Side-chain chemistry at a nanobody interface with a DUF2124 protein

Burying a carboxylate is costly unless something replaces the water around it. That is the problem posed by this site on a DUF2124 domain-containing protein from Methanobrevibacter, where acidic residues lie beside nonpolar ones. All structures and effects on binding described here are computed, and none has been tested by experiment.

Target: MEDVSEFKGINGQLVSFKNEVEGADKITFIGSPGVCTPFAELLSYAVRNKENHFIPLLDIDDAHQFEFKPYGMVLKDEVSNPRDADVVVLLGGLTMPKYEVAFDDLNALIGDVLKEDGKIVGVCFMDMFAKAGWLDKVDFDSVIDASILGVVKK

Starting nanobody: QVQLVESGGGLVQPGGSLRLSCAASGFTFSYFNMGWFRQDPGKEREFVAALDVVEDETAYADSVKGRFTISRDNAKNTLYLQMNNPKPEDTAVYYCARLGLLSPVTSPESAKYWGQGTQVTVSS

Folding the sequences together gives this model.
């Protein structure tokens, strides 16, 4: 995969994400609870007019839909149906070695969730998908990768 | 099809040991929270032990801590409960459960799938 555009800051990341999912009505995020959930909330907020679902790890039977509240996006208590998604969003926390995600299991889950002709979008930091070898094993249509470079002032 | 089948129950003397097994099929074990619960007649199911895959930790009810050990063999898709130094109060039907990832592992409401249970009787 090669770089096609640049962005700065969280707002740039959200604008990039909105562009990558512009045509979608239903989006299903797949990520780790805790680590990925805040990013899924942020991304789903940017596209809160769409139907947004979250699958924790690879447990399709424990999917929950995001709901917009005045204070932000939250997961509803009831289990939801994440299938027939126009876009599947893979979050970089899935690549953590402790989960030992097998590509056959992941690709089977994506096939179960994603509509025919749907898109696979990755969102990560610090090149996590490339470092974990996922770019060769998952048919990403696009990956939104960000680096954070900051300073502490005193 | 998700299936959970418990085995290894039976009669055990106080101070002895017993190992329960839960054979799982229809899913890859390593991606899910798994736990053991137990139930006395006329009571609600009680948390015993769980594996939390997100925290990479084990959890135990206070009543069994230091005596029971939960473990798993991902290659065999099998969950275990090693019951050391059982007491008469541990007499119950023991259930294996696959737990949700967005709810507390200690809550029976977190369970998406249950096994049929195996009886453990600790003689007095």

Numbering is sequential along each chain rather than by an antibody scheme, and residues belong to the nanobody unless marked as the target's. Each design is made from, and compared with, the best so far, called the baseline.

Design 1, Y31->F with L102->S, is predicted to hurt binding badly. In the baseline, Y31 in CDR1 hydrogen-bonds to target D105 and the backbone of target A102, while L102 in CDR3 rests against target P33, P56 and H64. The variant has no reliable pose, so the cost of removing a hydroxyl cannot be separated from that of removing nonpolar bulk.

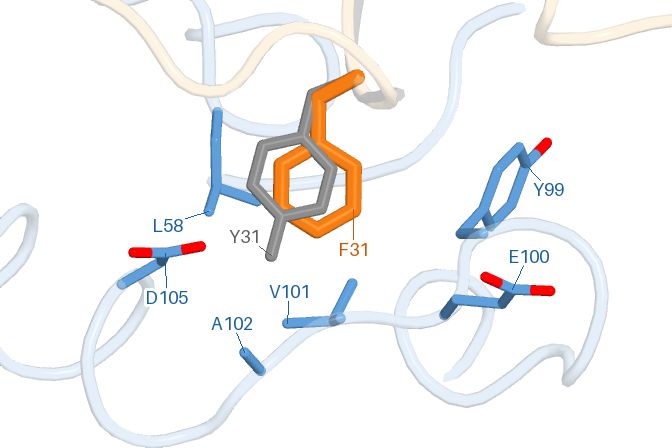
Y31->F, laid onto the earlier design's pose, near target L58, A102 and D105, with the old side chain gray, the new one orange and target residues blue. Throughout, dashed lines are the polar contacts of just the one model drawn; the text goes by what most predictions agree on, which may be fewer bonds.

Design 2, carrying T28->R and F32->Y in CDR1, is expected to bind more strongly than the baseline. R28 turns a hydrogen bond with target D105 into a salt bridge, and Y32 lies against target D59 as phenylalanine did. Charge pairing is a plausible cause, though it is not isolated. Both mutations are kept.

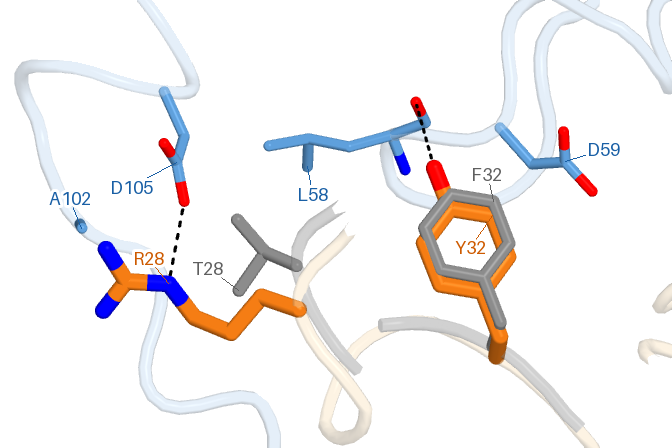
T28->R and F32->Y with target L58, D59, A102 and D105.

Design 3, R28->K with Y113->N, is modeled as a weaker binder. Lysine preserves the salt bridge to target D105, but the shorter N113 in CDR3 loses the tyrosine's hydrogen bond to target D61, which may account for the decline.

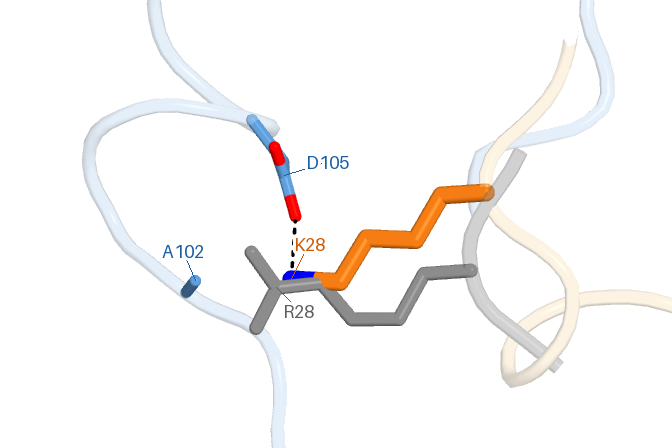
R28->K beside target A102 and D105.

Design 4 pairs F29->I with L101->T and is predicted to help binding. Position 29 in CDR1 makes no steady contact either way. In CDR3, T101 gives up leucine's contact with target L57 but stays against target P56 and adds side-chain and backbone hydrogen bonds to target D59. A small hydroxyl group appears to suit this acidic loop. Nearby, V53 now meets target L57, and the L102 backbone bonds to target D62. Both mutations enter the baseline.

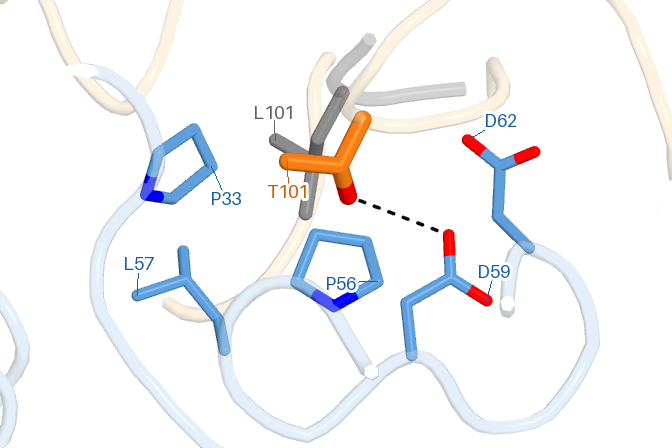
L101->T among target P56, L57, D59 and D62.

Design 5, with S103->Y and K112->G in CDR3, is expected to bind far more weakly than the baseline. S103 only grazes target D62, while K112 lies against target D61 and bonds to its backbone. No dependable pose emerges. Crowding by tyrosine and removal of a positive side chain are both possible causes.

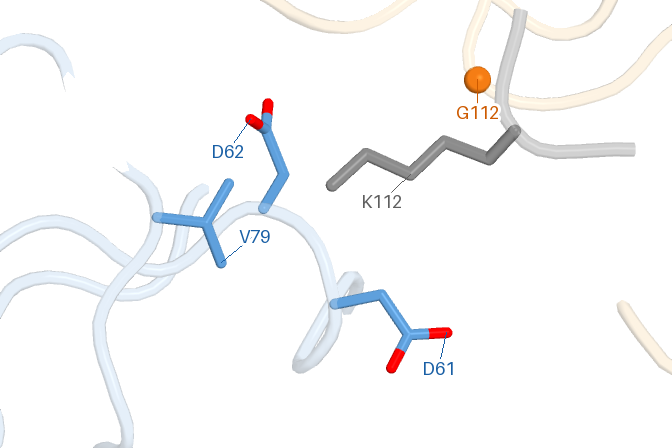
K112->G near target D61, D62 and V79.

Design 6, K112->R alone, is no different in modeled binding. Arginine exchanges the contacts with target D61 for a salt bridge to target D62, apparently an even trade. Lysine stays.

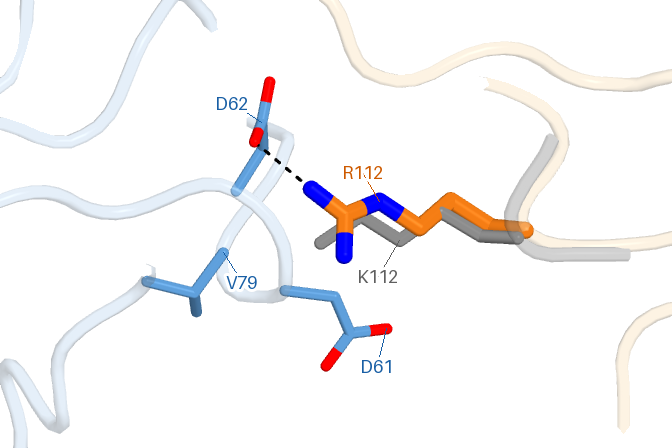
K112->R facing target D61, D62 and V79.

Design 7, V54->T with K112->Y, is predicted to hurt binding. T54 in CDR2 retains valine's contacts with target P33 and K98. Y112 spreads across target D61, D62 and V79, but L102 loses target P33 and P56 and its bond to target D62. That shift, or the lost positive charge, may outweigh the new packing.

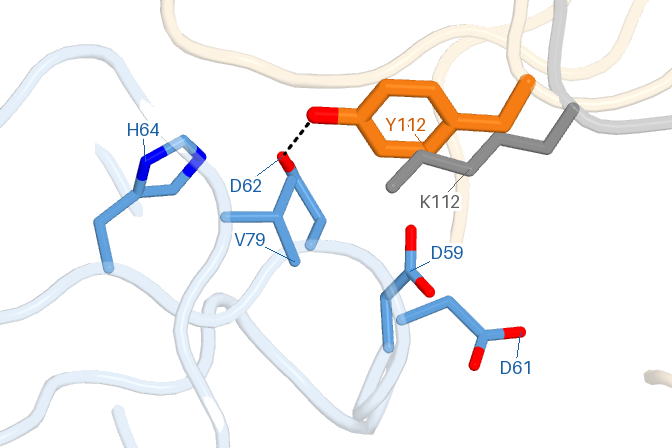
K112->Y beside target D61, D62 and V79.

Design 8, combining Y32->F and K112->R, is expected to bind on par with the baseline, and is not adopted. F32 still lies against target D59, while R112 now only brushes target D61, D62 and V79. The arginine's earlier salt bridge thus seems easily lost.

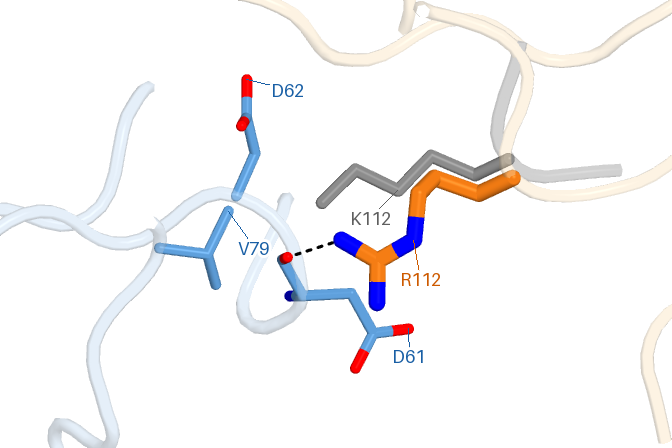
K112->R with target D61, D62 and V79.

Design 9, Y32->K with L102->W, is modeled as a much weaker binder. K32 gains a salt bridge to target D59, and W102 extends leucine's footprint to target F54 and L75, with hydrogen bonds to target D62 and H64. Although V53 loses target L57, the contacts do not explain so large a decline.

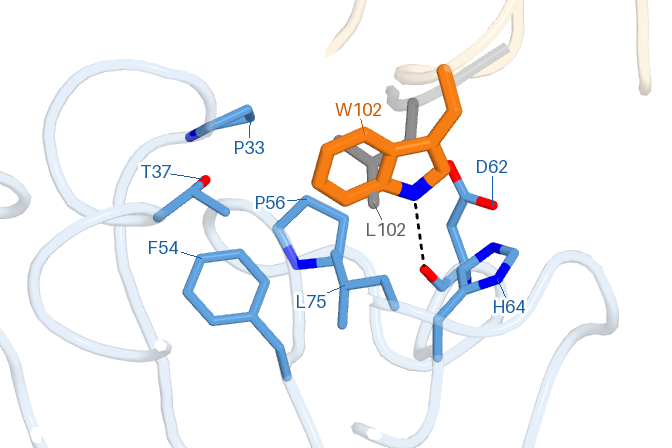
L102->W among target P33, F54, P56, H64 and L75.

Design 10, E55->R in CDR2 with V105->W in CDR3, is predicted to help binding. Neither original residue makes steady contact, nor does W105, and R55 scarcely reaches target K98. Direct contacts offer no explanation, though a more positive nanobody may suit an acidic target. Both mutations are carried forward.

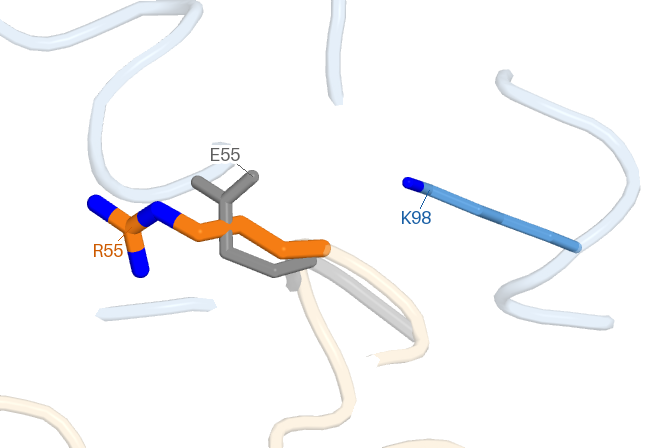
E55->R near target K98.

Design 11, R28->S with Y32->F, is expected to match the baseline in binding. S28 gives up the salt bridge to target D105 and the contact with target A102, while F32 stays against target D59. T101 regains hydrogen bonds to target D59, which may compensate, but the result tempers the case for arginine at 28. The baseline stands.

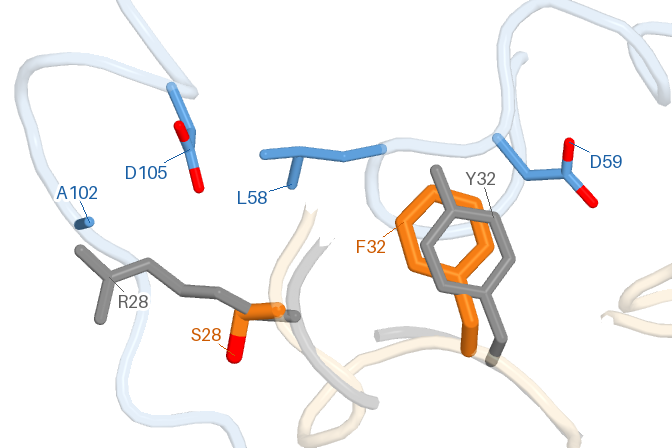
R28->S and Y32->F with target L58, D59, A102 and D105.

Design 12, Y31->F with L102->Y, is far weaker in modeled binding. It removes the hydroxyl of Y31, which bonds to target A102 and D105, and puts a large polar ring where leucine meets target P33, P56 and H64. As in design 1, no credible pose is found, and neither mutation can be singled out.

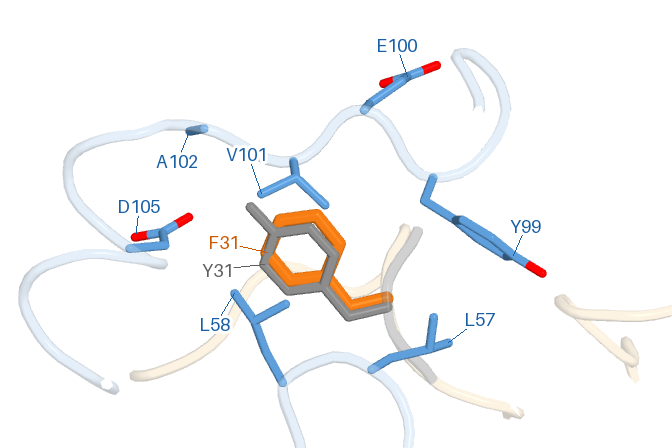
Y31->F near target L58, V101, A102 and D105.

Design 13, Y31->P alone, is predicted to help binding. Proline keeps only the contact with target L58, forfeiting both of tyrosine's hydrogen bonds. In exchange, S30 bonds to the backbone of target E100 and Y32 to that of target L58. Proline restricts the backbone and may settle CDR1 into a better fit, so the Y31 hydroxyl appears dispensable. P31 joins the baseline.

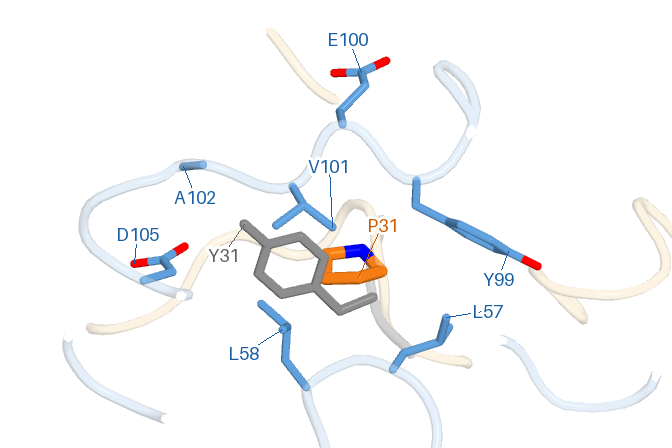
Y31->P beside target L58, E100, A102 and D105.

Design 14 applies Y32->F and K112->R to this baseline and is expected to bind about equally well. F32 loses the bond to the backbone of target L58 but still lies against target L58 and D59. R112 only skims target D61 and V79, where lysine packed against the former. Neither is retained.

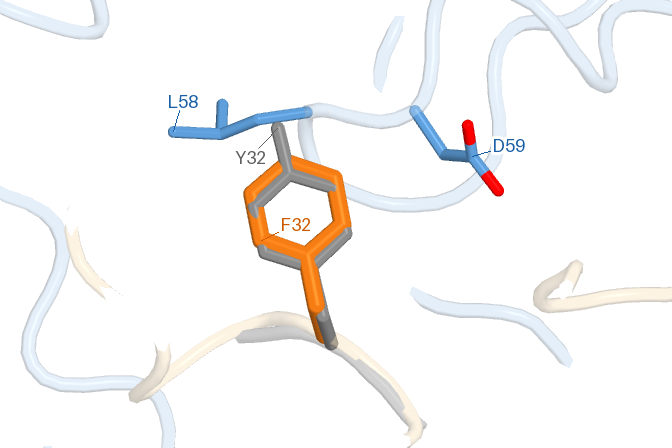
Y32->F against target L58 and D59.

Design 15, Y32->A with L102->F, is modeled as a much weaker binder. Alanine loses all steady contact where tyrosine covered target L58 and D59. F102 adds packing on target D62 and L75, but R98 in CDR3 loses its salt bridge to target D61, and S103 its hydrogen bonds to target D62. The missing ring at 32, displacement of CDR3 by the larger residue at 102, or both could be responsible.

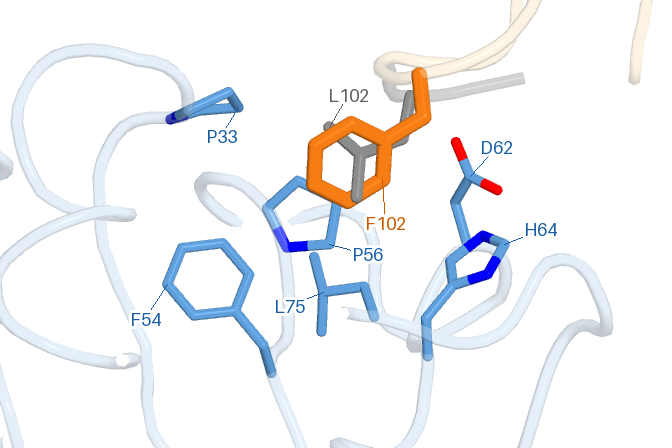
L102->F among target P33, F54, P56, D62, H64 and L75.

Design 16, Y32->F alone, is predicted to be neutral for binding. The ring still covers target L58 and D59 without the bond to the L58 backbone, which suggests that packing matters more here than the hydroxyl. Tyrosine remains.

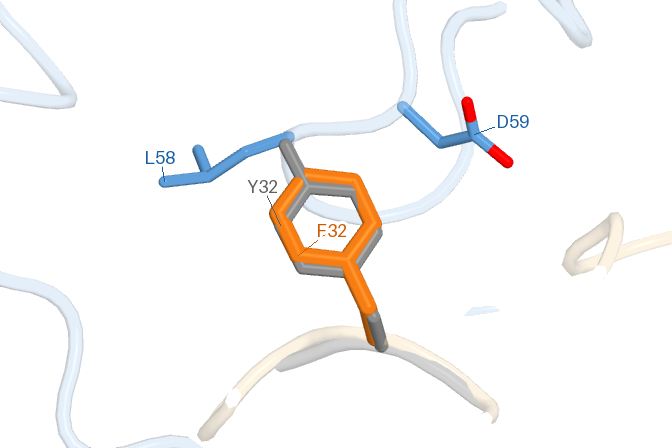
Y32->F next to target L58 and D59.

Design 17, R28->S with T101->V, is expected to bind far more weakly than the baseline. S28 replaces salt bridges to target D104 and D105 with a hydrogen bond to the latter. Valine resembles threonine in shape and stays against target P56, but loses the hydrogen bonds to target D59. Since S28 was tolerated in design 11, the missing hydroxyl at 101 is the likelier cause, although R28 had less to lose then.

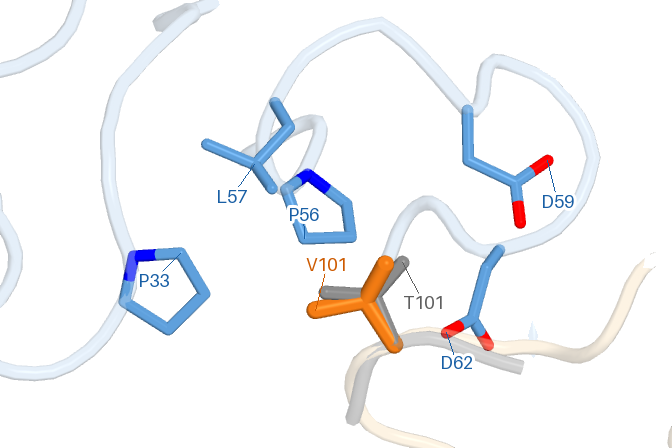
T101->V among target P33, P56, D59 and D62.

The best overall is design 13, predicted to bind far better than the starting nanobody, with a confidently modeled interface. It carries T28->R, F29->I, Y31->P, F32->Y, E55->R, L101->T and V105->W.

Final nanobody: QVQLVESGGGLVQPGGSLRLSCAASGFRISPYNMGWFRQDPGKEREFVAALDVVRDETAYADSVKGRFTISRDNAKNTLYLQMNNPKPEDTAVYYCARLGTLSPWTSPESAKYWGQGTQVTVSS

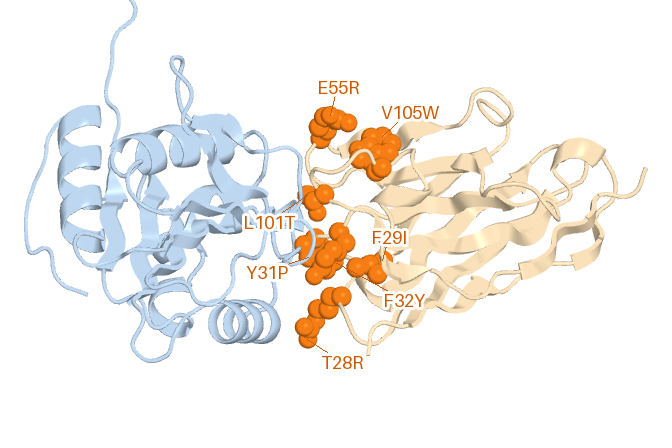
The final complex, with the target pale blue, the nanobody pale orange and side chains that differ from the start as orange spheres.

The predictions favor a CDR3 that serves both the acidic loop and the nonpolar patch beside it: a small hydroxyl side chain at 101 for target D59, serine at 103 for target D62, positive residues at 98 and 112 near target D61, and leucine at 102 against target P33, F54, P56 and H64. In CDR1 they favor proline at 31 and an aromatic ring at 32 over target L58 and D59. Arginine at 28 pairs with target D104 and D105, though its benefit is less certain. S30, V54, D56 and framework N74 complete the interface around target P33 and K98 to E100.

The changes to avoid are serine or aromatic residues at 102, nonaromatic residues at 32, valine at 101 and uncharged residues at 112. Each appears only alongside a second mutation, so these cautions are inferences. Extra contacts are not enough to improve predicted binding, and they warrant particular suspicion when neighboring CDR3 residues lose theirs.